# Mutations of a minibinder against a Hyphomicrobium GIY-YIG domain-containing protein

The target was a GIY-YIG domain-containing protein from Hyphomicrobium.

Target sequence: MLSVPELFRRASIEMRGPVPWGSPVNDTSSGVYVIALAETAANFTQNLSEDQLKRWNADQEIIYIGRATRLRKRIAQFYRHEYGRSSPHRGGQDIKLLTGLTQLYWGDATDFANAEKTMIDAFRNEVGALPFGNRMRSAQKRALSN

Starting binder sequence: NEAIEAFEQMLEDYEDDVELFIEERLFLLEDIRSLGEENGMPEDELEEILEEAIEEYLAEIEAFKAEKIGDIIAYYDEHLA

In silico complex, binder last:
């Protein structure tokens, strides 16, 4: 299992949090945020379809890694996003189908796109898959597939 | 009053949400370019993928704006009209 503190350490970012899902984050800086399971033995996946279950990583607490130009505003978008809508935070919305407690971590980064990539690559290298909530869009898949 | 304050907050959220929605699409385009270049994709093929993504993302931006404007108008009609 890759831990959230280790993920931040590999990206050389000072970890902040956790706070419970839904808690305001009063950080107006650029950076990254990470969503993780906040409890063990919960039945998190009971609402997932068969295809969604294929993306579930057993024994992993990290379920989403994101980047933001403005952490407070982006995280607030995620909290108020309604599953199935195109906005304001469609990326990662599948984590809203999970049943159980989740929590949020964040950290400041000037080069937040590179920080996110570093974290996602670290998770992929350790686990062999993306976090449950992270999906690659079709244009990115095509560019990767050369 | 509280209805007016909520409406003003919705307008501020709309402006911020549009800005962030566009910014994320710009980041997605940068991701596509970086992935294509890292994989040695021919420039004209990569440009075609980028042009298709741009067209898709512009359509998404317009749909997003329409959805949020609809939400704002509905709130006004229910609470302030």
């Amino acid at each position: 299992m890759l831990s959230v503190p280790e993920l931040f350490r590999r990206a050389s970012i000072e970890m902040r949090g956790p706070v419970p899902w839904g808690s305001p984050v009063n950080d107006t800086s650029s950076g990254v945020y990470v969503i993780a399971l906040a409890e063990t033995a919960a039945n998190f996946t009971q609402n997932l379809s068969e295809d969604q279950l294929k993306r579930w990583n057993a024994d992993q607490e990290i379920i989403y890694i994101g980047r933001a130009t403005r952490l407070r505003k982006r995280i607030a978008q995620f909290y108020r996003h309604e599953y199935g809508r195109s906005s304001p935070h469609r990326g990662g919305q599948d984590i809203k189908l999970l049943t159980g407690l989740t929590q949020l971590y964040w950290g400041d980064a000037t080069d937040f796109a590179n920080a996110e990539k570093t974290m996602i690559d670290a998770f992929r290298n350790e686990v062999g898959a993306l976090p449950f909530g992270n999906r690659m869009r079709s244009a990115q898949k095509r560019a990767l597939s050369n | 009053n509280e209805a007016i304050e909520a409406f003003e907050q919705m307008l501020e959220d709309y402006e911020d949400d549009v800005e962030l929605f566009i910014e994320e699409r710009l980041f997605l385009l940068e991701d596509i370019r970086s992935l294509g270049e890292e994989n040695g994709m021919p420039e004209d093929e990569l440009e075609e993928i980028l042009e298709e993504a741009i067209e898709e993302y512009l359509a998404e931006i317009e749909a997003f704006k329409a959805e949020k404007i609809g939400d704002i108008i509905a709130y006004y009609d229910e609470h302030l009209a």

All structures and outcomes were computed, and none was confirmed by experiment.

## Round 1: methionine 41 to valine

Taken alone, methionine 41 to valine was predicted to bind about as tightly as the starting design, which remained the incumbent. The shorter loop residue still lay against target Ala143 and Asn146. Binder Leu35 lost contact with Ala143 and binder Asn39 lost its hydrogen bonds to the target backbone, at no evident cost.

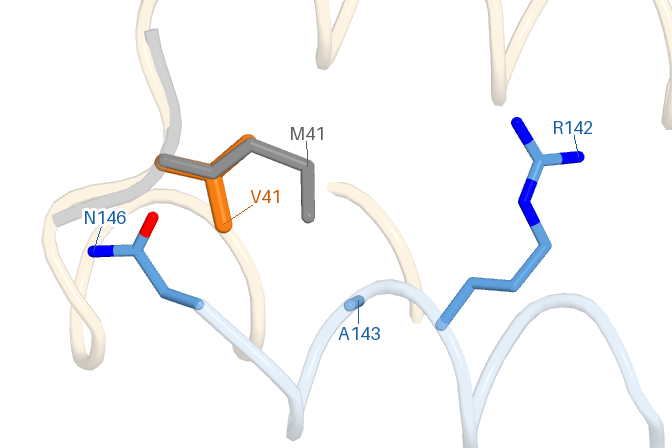
Methionine 41 to valine near target Arg142, Ala143 and Asn146, with the old side chain gray, the new one orange and target residues blue. In every panel, a dashed line is a polar contact in that particular model; the text goes by what most predictions agree on, which may be fewer bonds.

## Round 2: aspartate 13 to asparagine, leucine 28 to glutamate

With aspartate 13 to asparagine and leucine 28 to glutamate, the binder performed far better in prediction and became the incumbent. Both positions lay in helix 1. Asn13 rested against target Arg80, which the aspartate had only grazed. Leu28 had leaned on target Arg137, whereas Glu28 formed a salt bridge with target Arg90. Binder Glu23 also gained a bridge to target Arg70. An acid plausibly suited these arginines better than leucine, although neither mutation was tested alone.

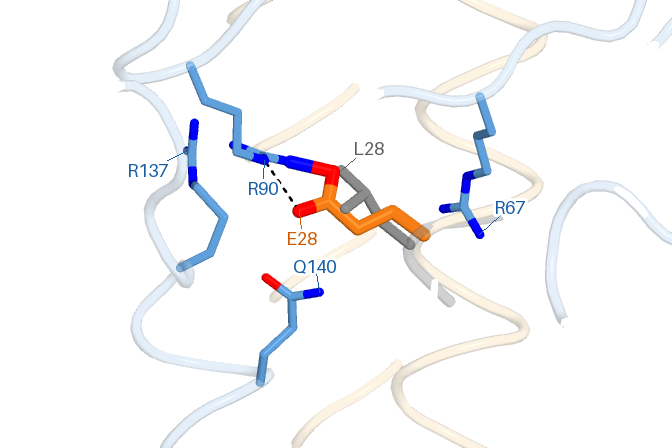
Leucine 28 to glutamate near target Arg67, Arg90, Arg137 and Gln140.

## Round 3: aspartate 17 to serine

Relative to the incumbent, aspartate 17 to serine was predicted to disfavor complex formation strongly and was discarded. In helix 1, Asp17 had bridged to target Arg80 and met target Gln77 through packing and a backbone hydrogen bond. The variant could not be placed reliably on the target, suggesting that a small neutral hydroxyl could not replace the carboxylate.

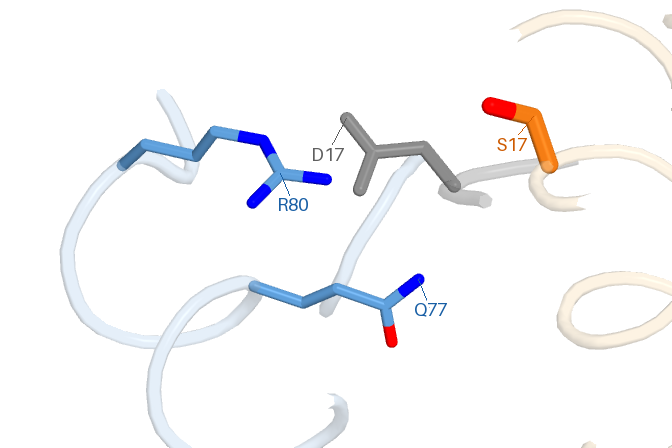
Aspartate 17 to serine near target Gln77 and Arg80.

## Round 4: aspartate 17 to glutamine, glutamate 28 to aspartate

As for aspartate 17 to glutamine with glutamate 28 to aspartate, predicted binding ended up far worse, and the incumbent stood. No dependable binding geometry emerged. Gln17 removed the charge that had paired with target Arg80, while Asp28 shortened the reach toward target Arg90. Either change could have been responsible.

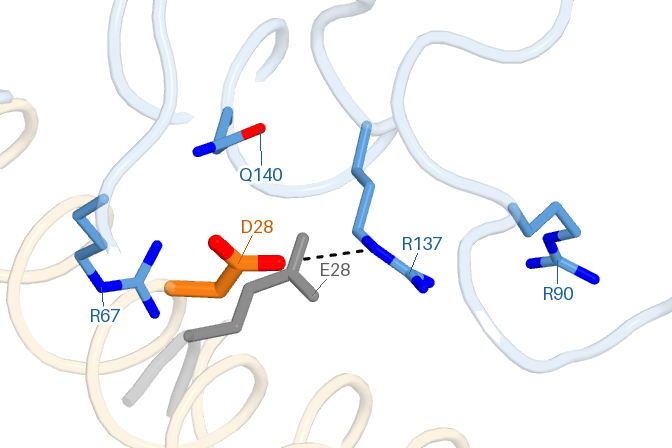
Glutamate 28 to aspartate near target Arg67, Arg90, Arg137 and Gln140.

## Round 5: glutamate 23 to serine

The glutamate 23 to serine variant was expected to bind far worse and was dropped. From helix 1, Glu23 had hydrogen-bonded to target Thr69 and bridged to target Arg70. With serine, the binder's placement became uncertain, probably because the side chain lacked the length and charge to serve that loop.

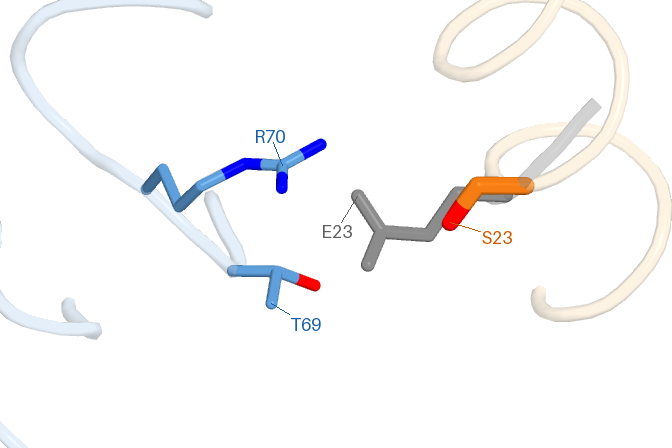
Glutamate 23 to serine near target Thr69 and Arg70.

## Round 6: glutamate 28 to lysine, glutamate 52 to tyrosine

Taken together, glutamate 28 to lysine and glutamate 52 to tyrosine were predicted to weaken binding greatly and were not kept. Glu28 had paired with target Arg90, and Glu52, in helix 2, with target Arg142. The complex could not be modelled with confidence. Both acids were gone, and lysine may also have been repelled by the nearby arginines.

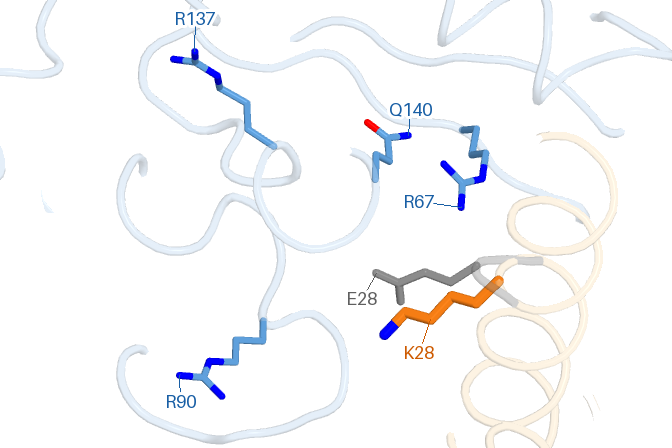
Glutamate 28 to lysine near target Arg67, Arg90, Arg137 and Gln140.

## Round 7: glutamate 67 to serine, aspartate 71 to phenylalanine

The form carrying glutamate 67 to serine and aspartate 71 to phenylalanine performed worse than the incumbent in prediction and was set aside. Both helix 2 acids had bridged to target Arg85, and Glu67 had also hydrogen-bonded to target Ser86. Their replacements only brushed Arg85, so this loop appeared to prefer charge pairing to a small hydroxyl and an aromatic ring.

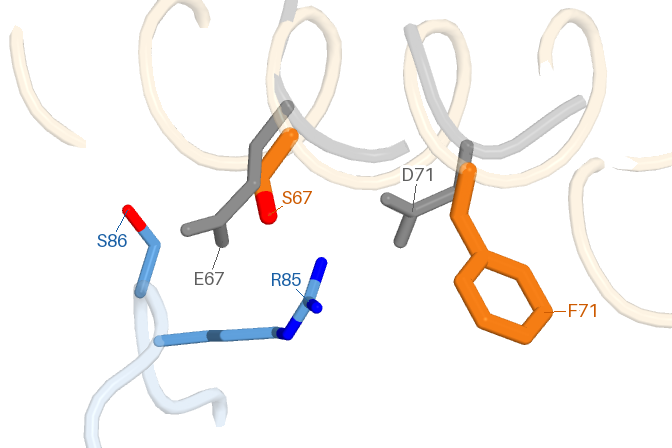
Glutamate 67 to serine and aspartate 71 to phenylalanine near target Arg85 and Ser86.

## Round 8: asparagine 13 to tyrosine, glutamate 28 to asparagine

Relative to the incumbent, asparagine 13 to tyrosine with glutamate 28 to asparagine seemed, in the model, to disfavor complex formation strongly and was rejected. Tyr13 kept the contact with target Arg80. Asn28 traded the bridge to target Arg90 for a hydrogen bond to target Arg67, and binder Glu23 lost its bridge to target Arg70. Lost charge pairing was a likely cause, though tyrosine's bulk could have contributed.

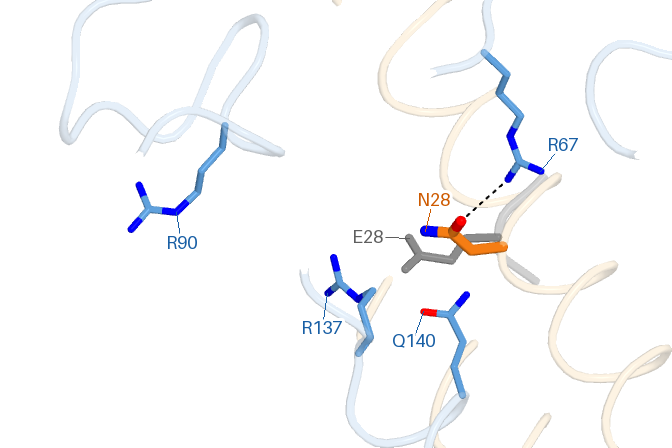
Glutamate 28 to asparagine near target Arg67, Arg90, Arg137 and Gln140.

## Round 9: glutamate 23 to lysine, glutamate 45 to aspartate, glutamate 67 to lysine

As for glutamate 23 to lysine, glutamate 45 to aspartate and glutamate 67 to lysine, predicted binding ended up far worse, leaving the incumbent unchanged. No trustworthy arrangement of the complex was found. The lysines reversed charges that had paired with target Arg70 and Arg85, presumably turning attraction into repulsion. Glu45, in helix 2, had scarcely reached target Asn146.

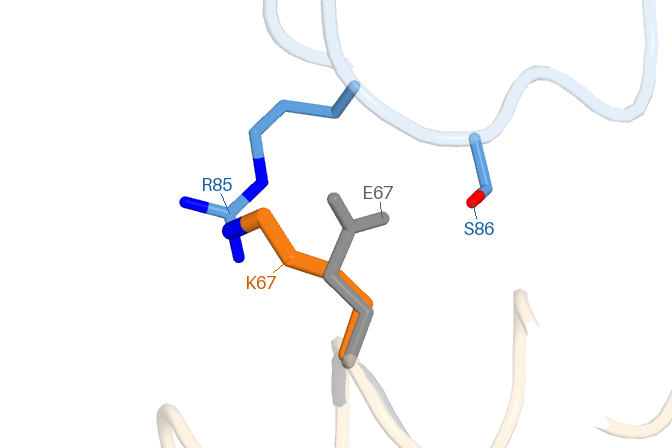
Glutamate 67 to lysine near target Arg85 and Ser86, with the variant laid onto the earlier design's pose.

## Round 10: phenylalanine 21 to tyrosine, leucine 35 to methionine, tyrosine 57 to arginine

The variant combining phenylalanine 21 to tyrosine, leucine 35 to methionine and tyrosine 57 to arginine was expected to bind far worse and was dropped. In helix 1, Phe21 had rested on target Pro88, whereas Tyr21 merely skimmed target Ser86. Met35 kept contact with target Gln140 but lost Ala143. In helix 2, Tyr57 had grazed target Arg90, while Arg57 brought positive charge near target Arg137. Poorer packing and repulsion may both have contributed.

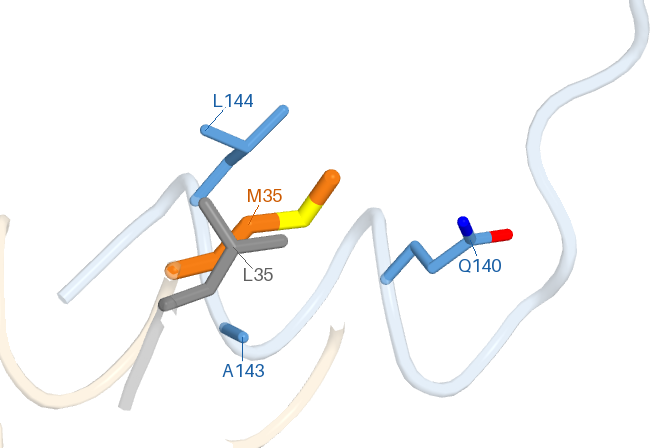
Leucine 35 to methionine near target Gln140, Ala143 and Leu144.

## Round 11: glycine 40 to leucine

Taken alone, glycine 40 to leucine was predicted to bind far less tightly than the incumbent and was discarded. Both residues made only marginal contact with target Asn146, which did not explain the result. The loop between the helices may have needed glycine's backbone freedom. Elsewhere, binder Glu24 lost a bridge to target Arg67, and binder Phe21 left target Pro88.

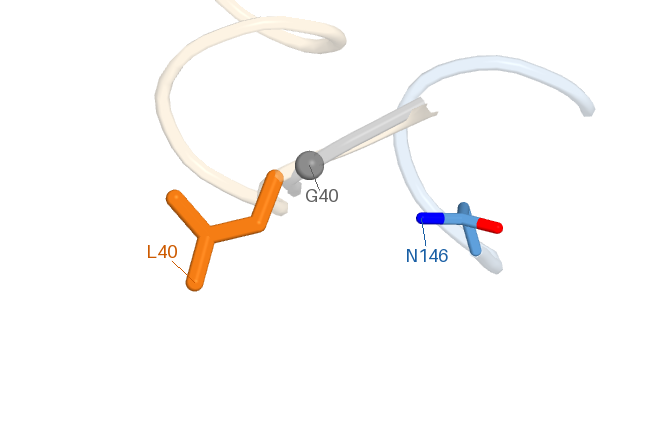
Glycine 40 to leucine near target Asn146.

## Round 12: asparagine 13 to aspartate, arginine 25 to alanine, isoleucine 32 to valine

With asparagine 13 to aspartate, arginine 25 to alanine and isoleucine 32 to valine, predicted performance was on a par with the incumbent, which was retained. Asp13 added a bridge to target Arg80. Ala25, also in helix 1, removed a positive charge near target Arg90 and Arg137 but gave up a hydrogen bond to the backbone of target Pro88. Val32 preserved contact with target Ala139 and Gln140. That Asp13 could return without evident loss hinted that Glu28 had mattered more in round 2, although compensation was possible.

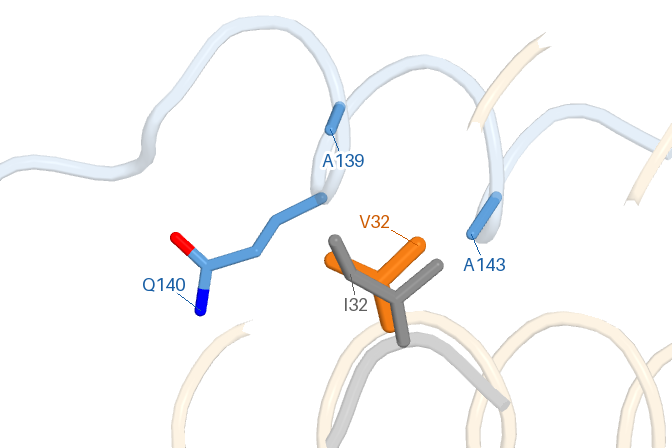
Isoleucine 32 to valine near target Ala139, Gln140 and Ala143.

## Round 13: glutamate 19 to aspartate

Relative to the incumbent, glutamate 19 to aspartate seemed to leave predicted complex formation unaffected and was not adopted. The shorter helix 1 acid lost the bridge to target Arg70 and hardly reached it. That bridge appeared dispensable, perhaps because binder Glu23 also paired with Arg70.

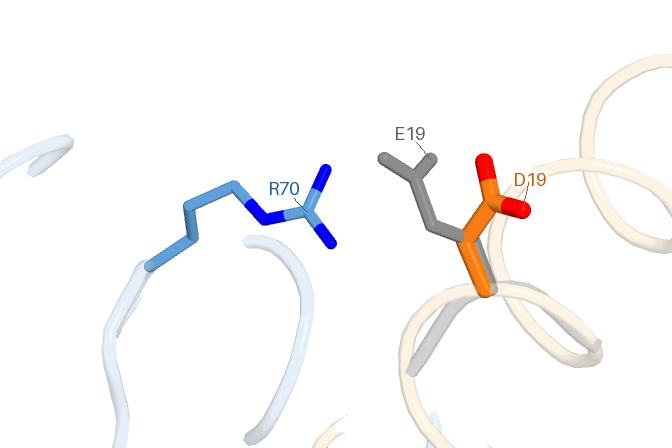
Glutamate 19 to aspartate near target Arg70.

## Round 14: phenylalanine 27 to methionine, alanine 53 to glutamine, tyrosine 57 to phenylalanine

As for phenylalanine 27 to methionine, alanine 53 to glutamine and tyrosine 57 to phenylalanine, predicted binding ended up better, and this variant became the incumbent. In helix 1, Met27 kept the ring's contacts with target Arg67 and Phe112 and added Thr69. In helix 2, Gln53 settled against target Ala139, which alanine had only brushed, while Phe57 made no lasting target contact. Longer or more flexible side chains may have fitted the surface more closely, but no mutation could be credited individually.

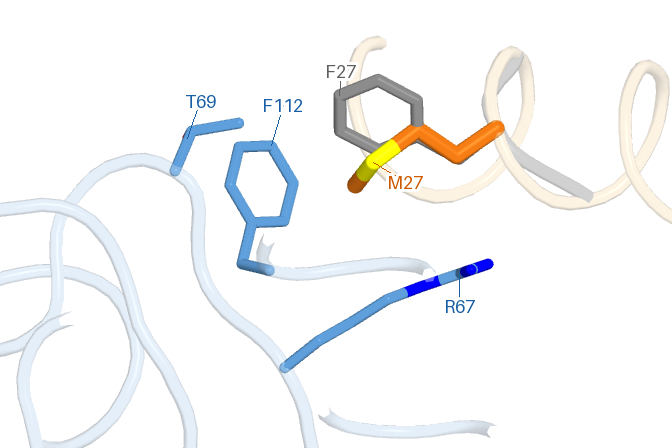
Phenylalanine 27 to methionine near target Arg67, Thr69 and Phe112.

## Round 15: phenylalanine 21 to methionine

The phenylalanine 21 to methionine variant was expected to bind better and became the incumbent. Both side chains lay against target Ser87 and Pro88, while binder Ile32 lost contact with target Gln140 and binder Glu60 lost a bridge to target Arg90. The contacts therefore did not explain the gain, though flexible methionine may have conformed better to the loop.

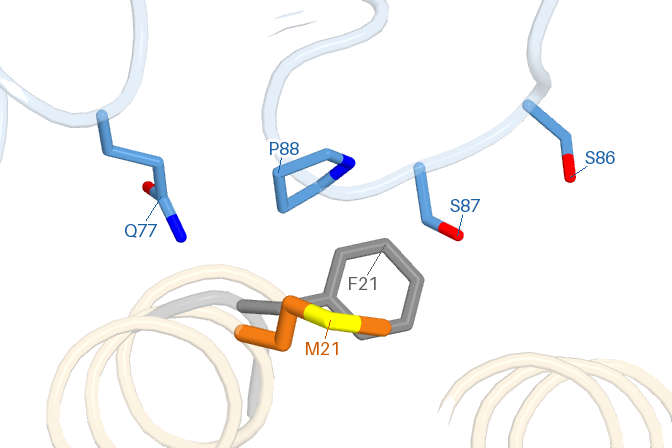
Phenylalanine 21 to methionine near target Gln77, Ser86, Ser87 and Pro88.

## Round 16: proline 42 to glutamine

Taken alone, proline 42 to glutamine was predicted to bind about as tightly as the incumbent and was not kept. The loop proline had grazed target Asn146, and glutamine made no persistent contact. Binder Met41 left Asn146 and binder Glu60 gained contact with target Ser86, without evident consequence.

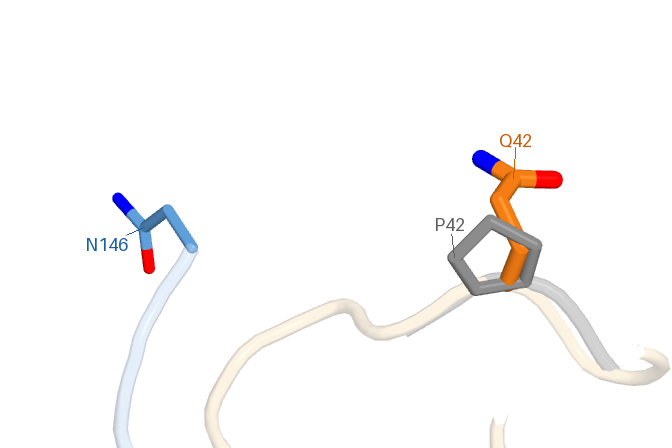
Proline 42 to glutamine near target Asn146.

## The resulting design and the target's preferences

The best design came from round 15 and carried Asn13, Met21, Met27, Glu28, Gln53 and Phe57. It was predicted to bind far better than the starting design, with a confidently modelled interface.

Final binder sequence: NEAIEAFEQMLENYEDDVELMIEERLMELEDIRSLGEENGMPEDELEEILEEQIEEFLAEIEAFKAEKIGDIIAYYDEHLA

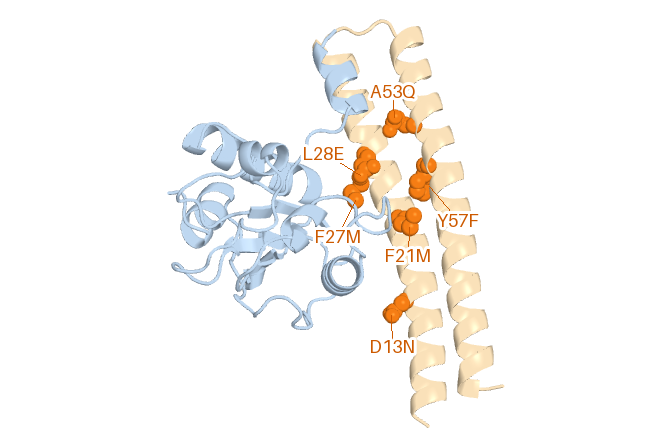
The final complex, with the target pale blue, the binder pale orange and side chains differing from the start as orange spheres.

The predictions favored an acidic binder face against this arginine-rich surface. The clearest needs, each shown by a single mutation, were binder Asp17 facing target Arg80 and Gln77, and binder Glu23 facing target Arg70 and Thr69. Combined mutations also supported binder Glu28, which paired with target Arg137 in the final model, and acids at binder positions 67 and 71 near target Arg85. Binder Asp16, Glu24, Asp31 and Glu52 bridged to target Lys73, Arg74, Arg67 and Arg142, respectively, but were never changed alone.

Between the charges, the predictions favored flexible hydrophobic packing, with binder Met21 on target Ser87 and Pro88 and, less certainly, binder Met27 beside target Phe112. Binder positions 19, 41 and 42 tolerated the substitutions tried. The predictions argued against neutralizing the central acids, introducing lysine or arginine opposite target arginines, and replacing binder Gly40 with a bulky residue.